The starting design is a 79-residue helical minibinder that lays its first helix across its target, a nuclear transport factor 2 family protein from Congregibacter sp. Every structure and binding effect described here is computed rather than measured.

The target sequence is: MSNADSHLEVAKRFLNALNNNDGDEVRAVYHPDATIWHSFHPGGYQSIDDNVKTLNWMHRKLPKLSYNIVRLESLADGYLQQHVLRGEMEDGTAVELYACAICTVKDGRIHKLEEYLDPSQVAALQN

The starting binder is: SEEEQENDDVFNDLMWLYAYQHWLLKQQSIANGGDGSVDLDDLEAVMEKRLRKKFKGDKRYLKKALKRLRKEEKALRAQ

Here is the predicted structure of the unmutated complex.
């Protein structure tokens, strides 16, 4: 398996865990030393534990939540992922969050995750 | 546990509200001819106002959310 193939396998493993709300698998995909940064998070950084808690919260808040790939590309030391998080609030309001994540892969696990999303699109989560 | 889930809910309610309110203040600054800087006192005030409005029917949850807001803002100011 090429390095490019191995990076994309990590990305697909992570995506599957996110879509299934599988917190144990999310933890397994992260390197223990992983750093997680979100452009929208207070202070920027998030622990692995908090990342799993956010995933759980998102699935409770948005029935039928799914992460939908727009673009997935291998990089020299990881991958770039563009996706749309789609869901529906309990009142039927559609939610679409466009995001771009750049990840570094180390020892077959995510070592760094840096995510940007459009903050204007989170208005629907305020209801 | 339910307490742990509630603490996680409080954190996520704050995180997503922060993301949106910070962005709005930045846009207001730009619209008024500013550089997009966000005054942390303004951010704290709007966050508290929004939390009080959103959770006015749940005093116990609102109290937890406001306590957590002050903790997160203290950490941000220390950076």
């Amino acid at each position: 398996m090429s390095n490019a193939d191995s990076h994309l396998e990590v990305a697909k493993r992570f995506l599957n865990a996110l879509n299934n709300n599988d917190g144990d698998e999310v933890r397994a995909v992260y390197h223990p030393d992983a750093t997680i940064w979100h452009s929208f998070h207070p202070g920027g950084y998030q622990s692995i534990d908090d990342n799993v808690k956010t995933l759980n919260w998102m699935h409770r808040k948005l029935p039928k939540l799914s992460y939908n790939i727009v673009r997935l590309e291998s990089l020299a030391d990881g991958y770039l992922q563009q996706h749309v998080l789609r869901g529906e609030m309990e009142d039927g309001t559609a939610v679409e969050l466009y995001a771009c994540a750049i990840c570094t892969v180390k020892d077959g696990r995510i070592h760094k995750l840096e995510e940007y999303l459009d903050p204007s699109q989170v208005a629907a989560l305020q209801n | 546990s339910e307490e742990e889930q509630e603490n996680d809910d409080v954190f996520n309610d704050l995180m997503w509200l922060y993301a949106y309110q910070h962005w709005l203040l930045k846009q207001q600054s730009i619209a008024n001819g500013g550089d997009g800087s966000v005054d942390l006192d303004d951010l704290e005030a709007v966050m508290e106002k929004r939390l009080r409005k959103k959770f006015k029917g749940d005093k116990r949850y609102l109290k937890k959310a406001l306590k957590r807001l002050r903790k997160e803002e203290k950490a941000l100011r220390a950076q």

The binder's Trp16 sits among the target's Phe40, Trp57, Met58, Leu117, Val122 and Leu125. Toward the binder's N-terminus, Asp8 and Asp9 form salt bridges with target Lys53 and Arg60. In the other direction, binder Tyr20 and Trp23 cover the target helix around Ser120. Each round mutates the best binder so far, called the parent sequence.

The first round is D9E/Y20F. Besides pairing with target Arg60, Asp9 rests on target Trp57, while Tyr20 lies against the target's Ser120, Val122 and Ala123. The model says the pair greatly weakens the interface. It cannot place the variant reliably, so the longer acid and the missing hydroxyl both remain suspects.

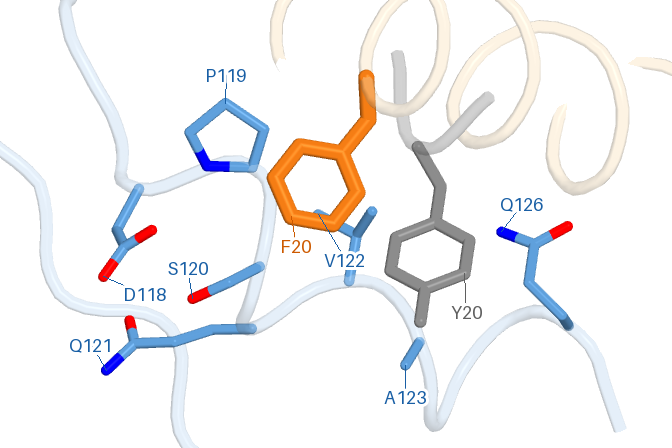
Y20F overlaid on the parent pose near target Ser120, Val122 and Ala123, with the old side chain gray, the new one orange and target residues blue. Only one of the repeated predictions is pictured each time, with dashes for its possible hydrogen bonds; the discussion ignores those that don't recur across predictions.

Q5E/W16V changes Gln5, which touches target Arg60, and Trp16, which fills the hydrophobic patch and makes a backbone hydrogen bond to target Gln126. These mutations weaken predicted binding. Glu5 still touches Arg60, but Val16 reaches only the target's Trp57 and Val122, and binder Met15 loses target Phe40. Binder Asp13 gains bonds to target Trp57 and Lys61, apparently too little to replace the large ring.

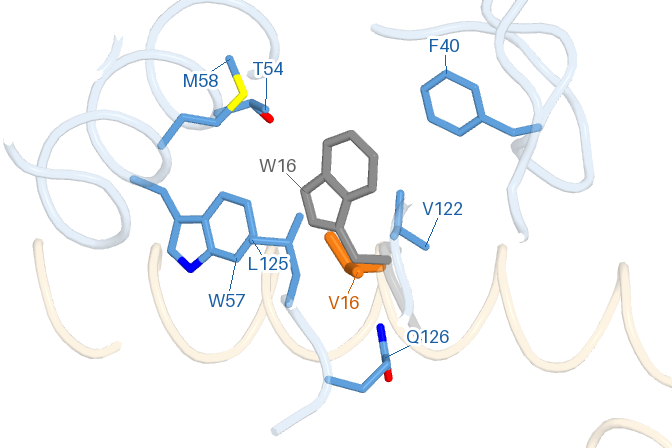
W16V among target Phe40, Trp57, Met58 and Val122.

In D13E/M15Q, the original Asp13 only grazes target Trp57, and Met15 leans on target Phe40 and His41. Compared with the parent sequence, the variant is predicted to roughly preserve affinity. Glu13 hydrogen-bonds to Trp57 and forms a salt bridge with target Lys61, while Gln15 retains just a faint contact with His41. A gain and a loss may cancel, and the pair is not carried forward.

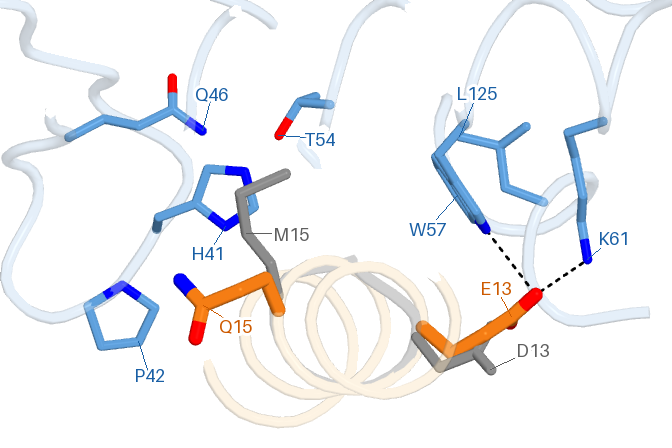
M15Q and D13E near target His41, Trp57 and Lys61.

Y18H/K54Q replaces Tyr18, which lies on target Pro42, and the binder's Lys54, which hydrogen-bonds to the backbone of target Gln126 near the like-charged target Lys61. Against the parent sequence, this variant is expected to bind far more weakly. No dependable pose emerges. Any relief of charge repulsion may be outweighed by losing the tyrosine's packing or the lysine's hydrogen bond.

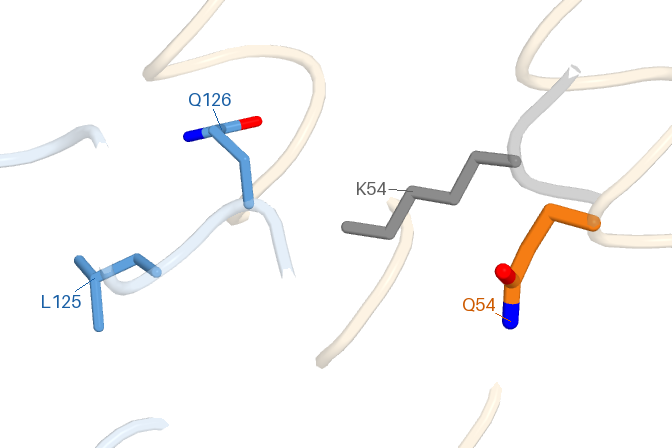
K54Q overlaid on the parent pose beside target Leu125 and Gln126.

D9E/Q79Y again lengthens the acid facing target Trp57 and Arg60, and replaces the terminal Gln79, which skims target Gly43. It is predicted to be strongly affinity-lowering, and its placement is uncertain. With D9E now in two large losses, aspartate's shorter reach may matter, though neither round isolates it.

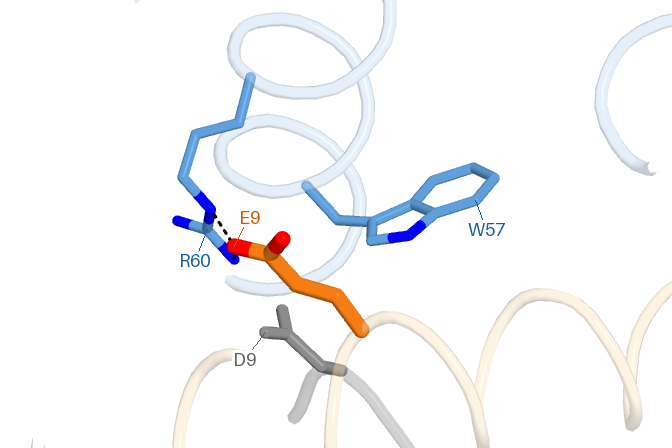
D9E beside target Trp57 and Arg60.

D13L/A19S alters Asp13, at the edge of target Trp57, and Ala19, which sits against target Phe40. Edited this way, the binder is expected to bind much less strongly. There is no trustworthy structure to inspect, but leucine cannot pair with the nearby target Lys61, and serine's hydroxyl may suit the phenyl ring poorly.

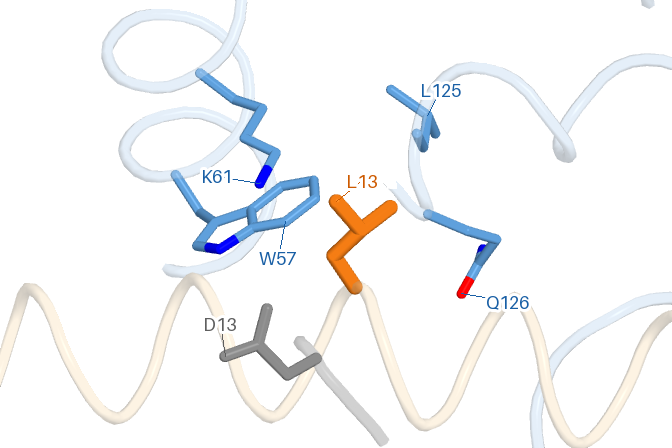
D13L overlaid on the parent pose near target Trp57 and Lys61.

W16F/K54Q shrinks the ring in the hydrophobic patch and removes the binder lysine that bonds to target Gln126. The model says this severely weakens the interface, and it finds no convincing binding mode. Phenylalanine, like valine, may underfill the patch, but K54Q also appeared in an earlier large loss and could be responsible.

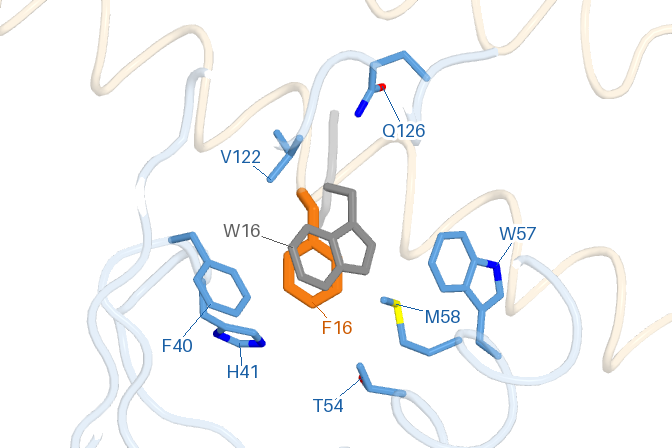
W16F overlaid on the parent pose among target Phe40, Trp57, Met58 and Val122.

D13V/M15R revisits Asp13, beside target Trp57, and Met15, on target Phe40 and His41. The pair sharply weakens predicted binding and leaves the pose unresolved. Glutamate and glutamine were tolerated together here, so the trouble may be losing the acid, valine's poor fit to helices, or arginine's charge beside Phe40.

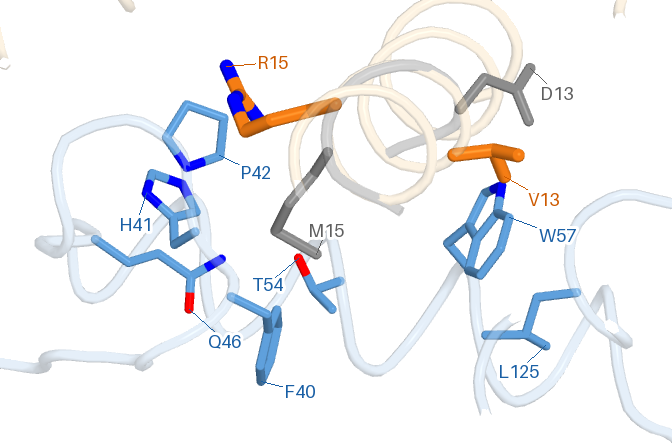
M15R and D13V overlaid on the parent pose near target Phe40, His41 and Trp57.

In N12F/W23H, the outgoing Asn12 hydrogen-bonds to target Thr54 and touches target Trp57, while Trp23 covers target Pro119 and Ser120. Relative to the parent sequence, the mutations are predicted to reduce affinity greatly. The variant cannot be docked with confidence. Phenylalanine cannot make the hydrogen bond and histidine offers less surface, so either could contribute.

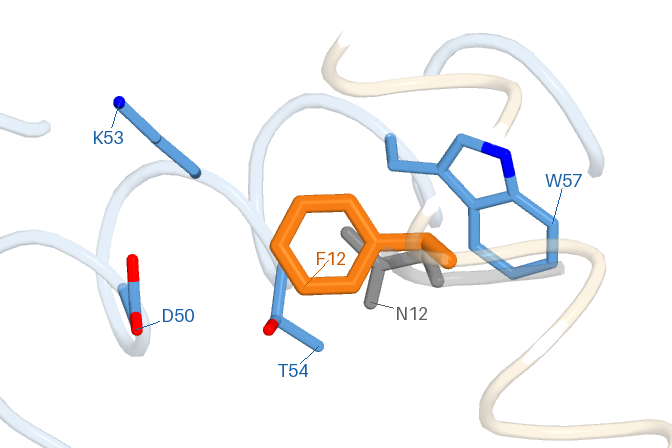
N12F near target Lys53, Thr54 and Trp57.

Q5S/F11K replaces Gln5, next to target Arg60, and Phe11, which rests against target Asp50. Variant versus parent, the variant is modelled to bind far tighter. Lys11 forms a salt bridge with Asp50, Ser5 makes no lasting target contact, and binder Lys54 now nestles against target Gln126. Giving a carboxylate a positive partner in place of a nonpolar ring is the likeliest explanation, although Q5S may contribute. This variant becomes the parent sequence.

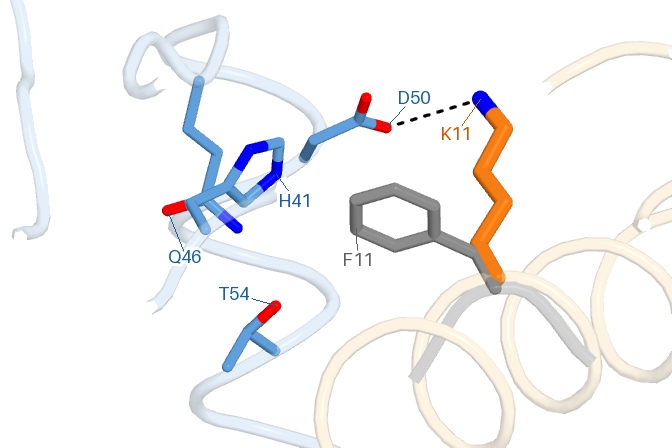
F11K near target Asp50, with His41, Gln46 and Thr54.

L40P/E73M changes residues in the binder's second and third helices, neither in steady contact with the target. The variant is scored as roughly affinity-preserving in the prediction. The new side chains also stay clear, which probably explains the result, though binder Trp16 picks up contact with target Leu117. The parent sequence stays.

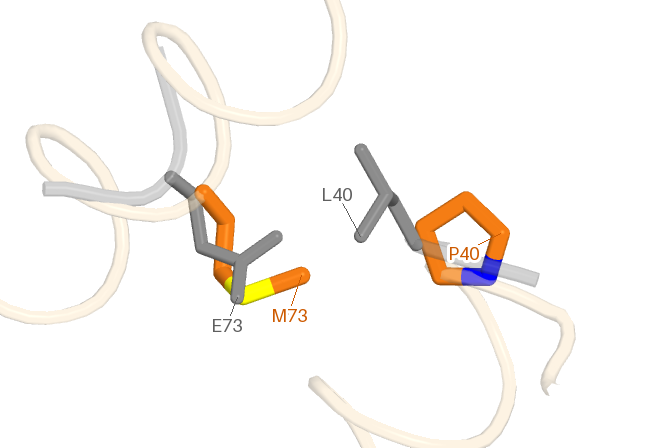
L40P and E73M, with no target residue close enough to be drawn.

D9L/L76K removes the aspartate that meets target Trp57 and Arg60, along with Leu76, which in this parent only brushes target Gly43. With these mutations, the binder should bind much less strongly, according to the model. No reliable pose results. Losing the Arg60 salt bridge seems a likelier cause than changing a marginal contact.

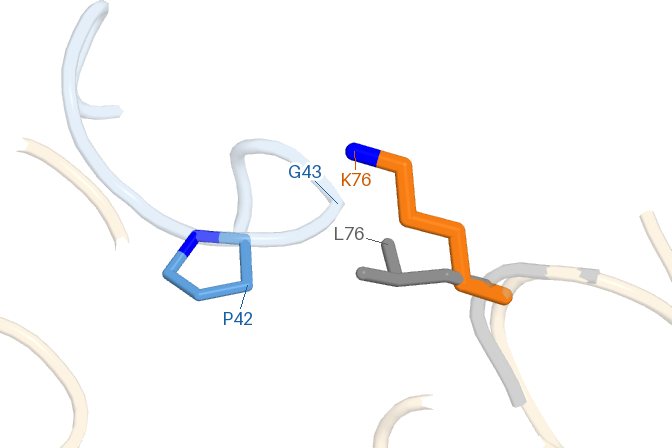
L76K overlaid on the parent pose near target Pro42 and Gly43.

L17Y/Y18L swaps Leu17, in slight contact with target Gln126, and Tyr18, on target Pro42. The model says the swap weakens the interface. Tyr17 lies against Gln126 and hydrogen-bonds to its backbone, while binder Lys54 loses its packing there. Leu18 hardly reaches Pro42, although binder His22 now does. Aromatic rings stack well on proline, so losing Tyr18 is a plausible cost.

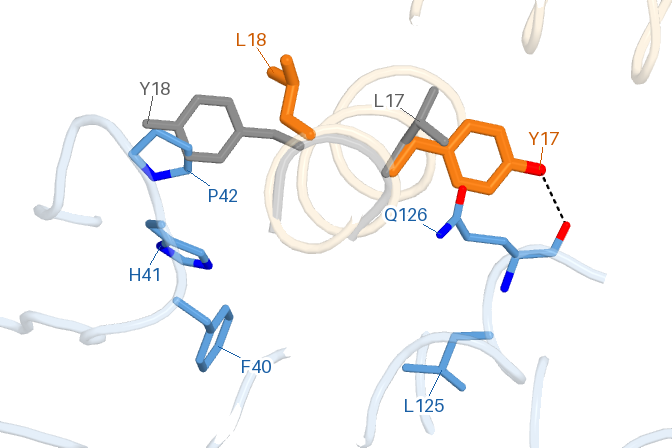
Y18L and L17Y near target Pro42 and Gln126.

D9G/N12L takes away Asp9 and Asn12, which bond to target Arg60 and Thr54 respectively and both touch target Trp57. It weakens predicted binding drastically, with no credible pose. Neither replacement side chain can make those polar bonds, and glycine may also loosen the helix.

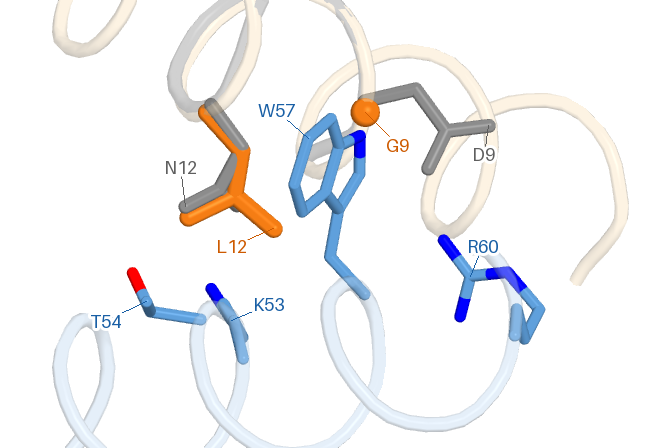
N12L and D9G overlaid on the parent pose near target Thr54, Trp57 and Arg60.

N12Y/L76Y puts tyrosine in place of both Asn12, the partner of target Thr54, and Leu76, at the fringe of target Gly43. Compared with the parent sequence, it is predicted to reduce affinity greatly. Tyr12 hydrogen-bonds to target Asp50 instead and presses against target Lys53, Thr54 and Trp57, while Tyr76 finds no stable contact. Binder Asp8 loses its salt bridge to Lys53, and binder Trp16 loses target Met58. Despite new contacts from binder Asp13 and Leu17, the bulky ring seems to disrupt its neighbors.

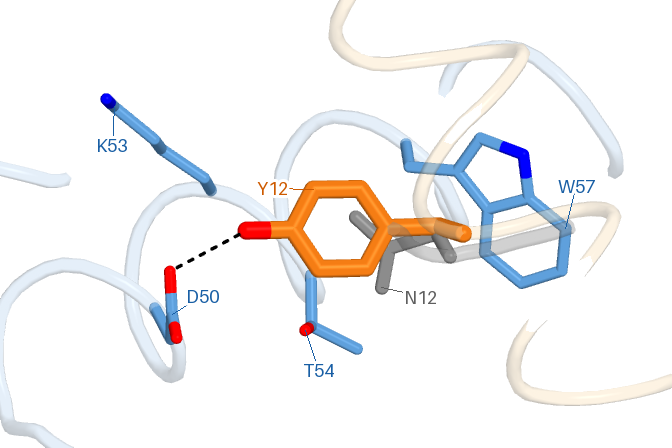
N12Y among target Asp50, Lys53, Thr54 and Trp57.

Y18L/Q79H changes Tyr18, on target Pro42, and Gln79, which has no steady contact in this parent. Of the two sequences, the variant is expected to bind more weakly. His79 stays off the target, and Leu18 again falls almost clear of Pro42 as binder His22 moves in. Binder Leu17 gains contact with target Gln126 as binder Lys54 loses it. Two losses sharing Y18L suggest that the tyrosine matters.

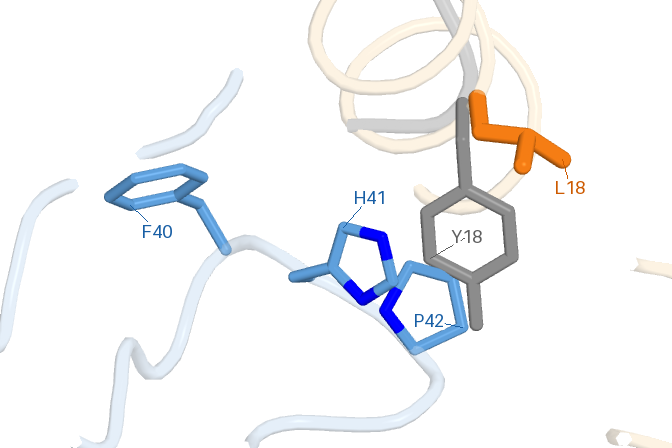
Y18L near target Phe40, His41 and Pro42.

L17S/L76R replaces two leucines that only graze the target, at Gln126 and Gly43 respectively. It is predicted to be affinity-enhancing. Ser17 hydrogen-bonds to Gln126, and Arg76 lies against Gly43. Binder Asp13 bonds to target Trp57 and Lys61, binder Met15 reaches target Pro42, and binder Lys54 no longer sits near Lys61. In exchange, binder Trp16 loses its hydrogen bond to Gln126, and binder Tyr20 leaves target Ser120. Polar side chains probably suit these edge positions, though neither mutation can be credited alone. Both are kept.

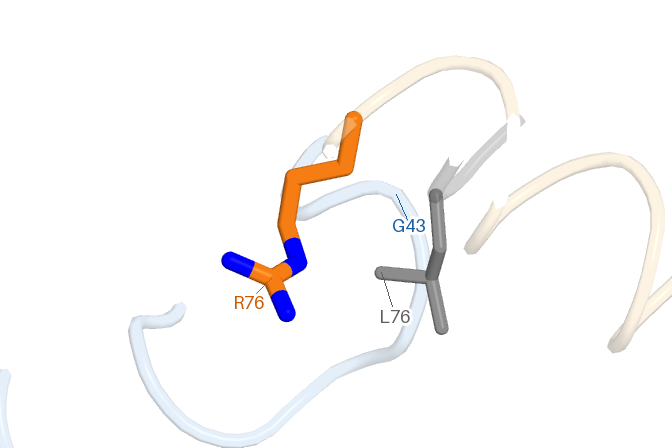
L76R beside target Gly43, with the previous binder overlaid on the new pose.

The best design overall is therefore Q5S/F11K/L17S/L76R, which has a confidently modelled interface and is predicted to bind far better than the start.

Its sequence is: SEEESENDDVKNDLMWSYAYQHWLLKQQSIANGGDGSVDLDDLEAVMEKRLRKKFKGDKRYLKKALKRLRKEEKARRAQ

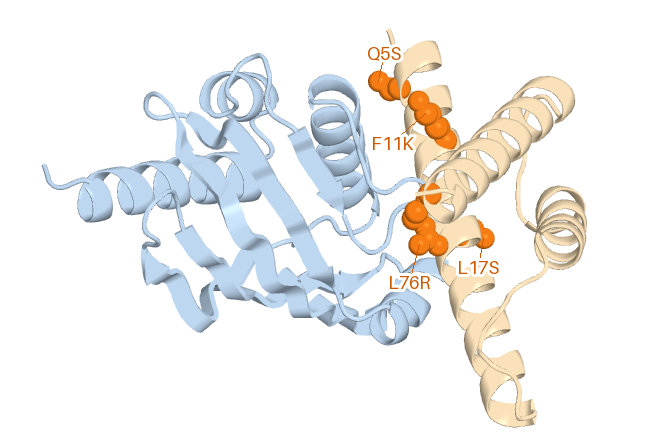
The final complex, with the target pale blue, the binder pale orange and side chains that differ from the start as orange spheres.

The predictions favor a large aromatic anchor, binder Trp16, in the patch formed by target Phe40, Trp57, Met58, Leu117, Val122 and Leu125. Around it, they favor keeping binder Tyr18 on target Pro42, the small Ala19 against target Phe40, and Tyr20 and Trp23 along the target helix from Pro119 to Gln126.

On the polar side they favor matched charges: binder Asp8 with target Lys53, Asp9 with Arg60, Lys11 with Asp50, and an acid at position 13 with Lys61. Binder position 12 appears to need a compact hydrogen-bonding side chain for target Thr54. At the edges, binder Ser17 by target Gln126 and Arg76 by target Gly43 are favored together.

The predictions argue against shrinking binder Trp16 or Tyr18, replacing Asp9 even with glutamate, putting nonpolar or aromatic residues at position 12 or nonpolar ones at 13, and using K54Q. Every round changes two residues, so these preferences remain inferences from pairs.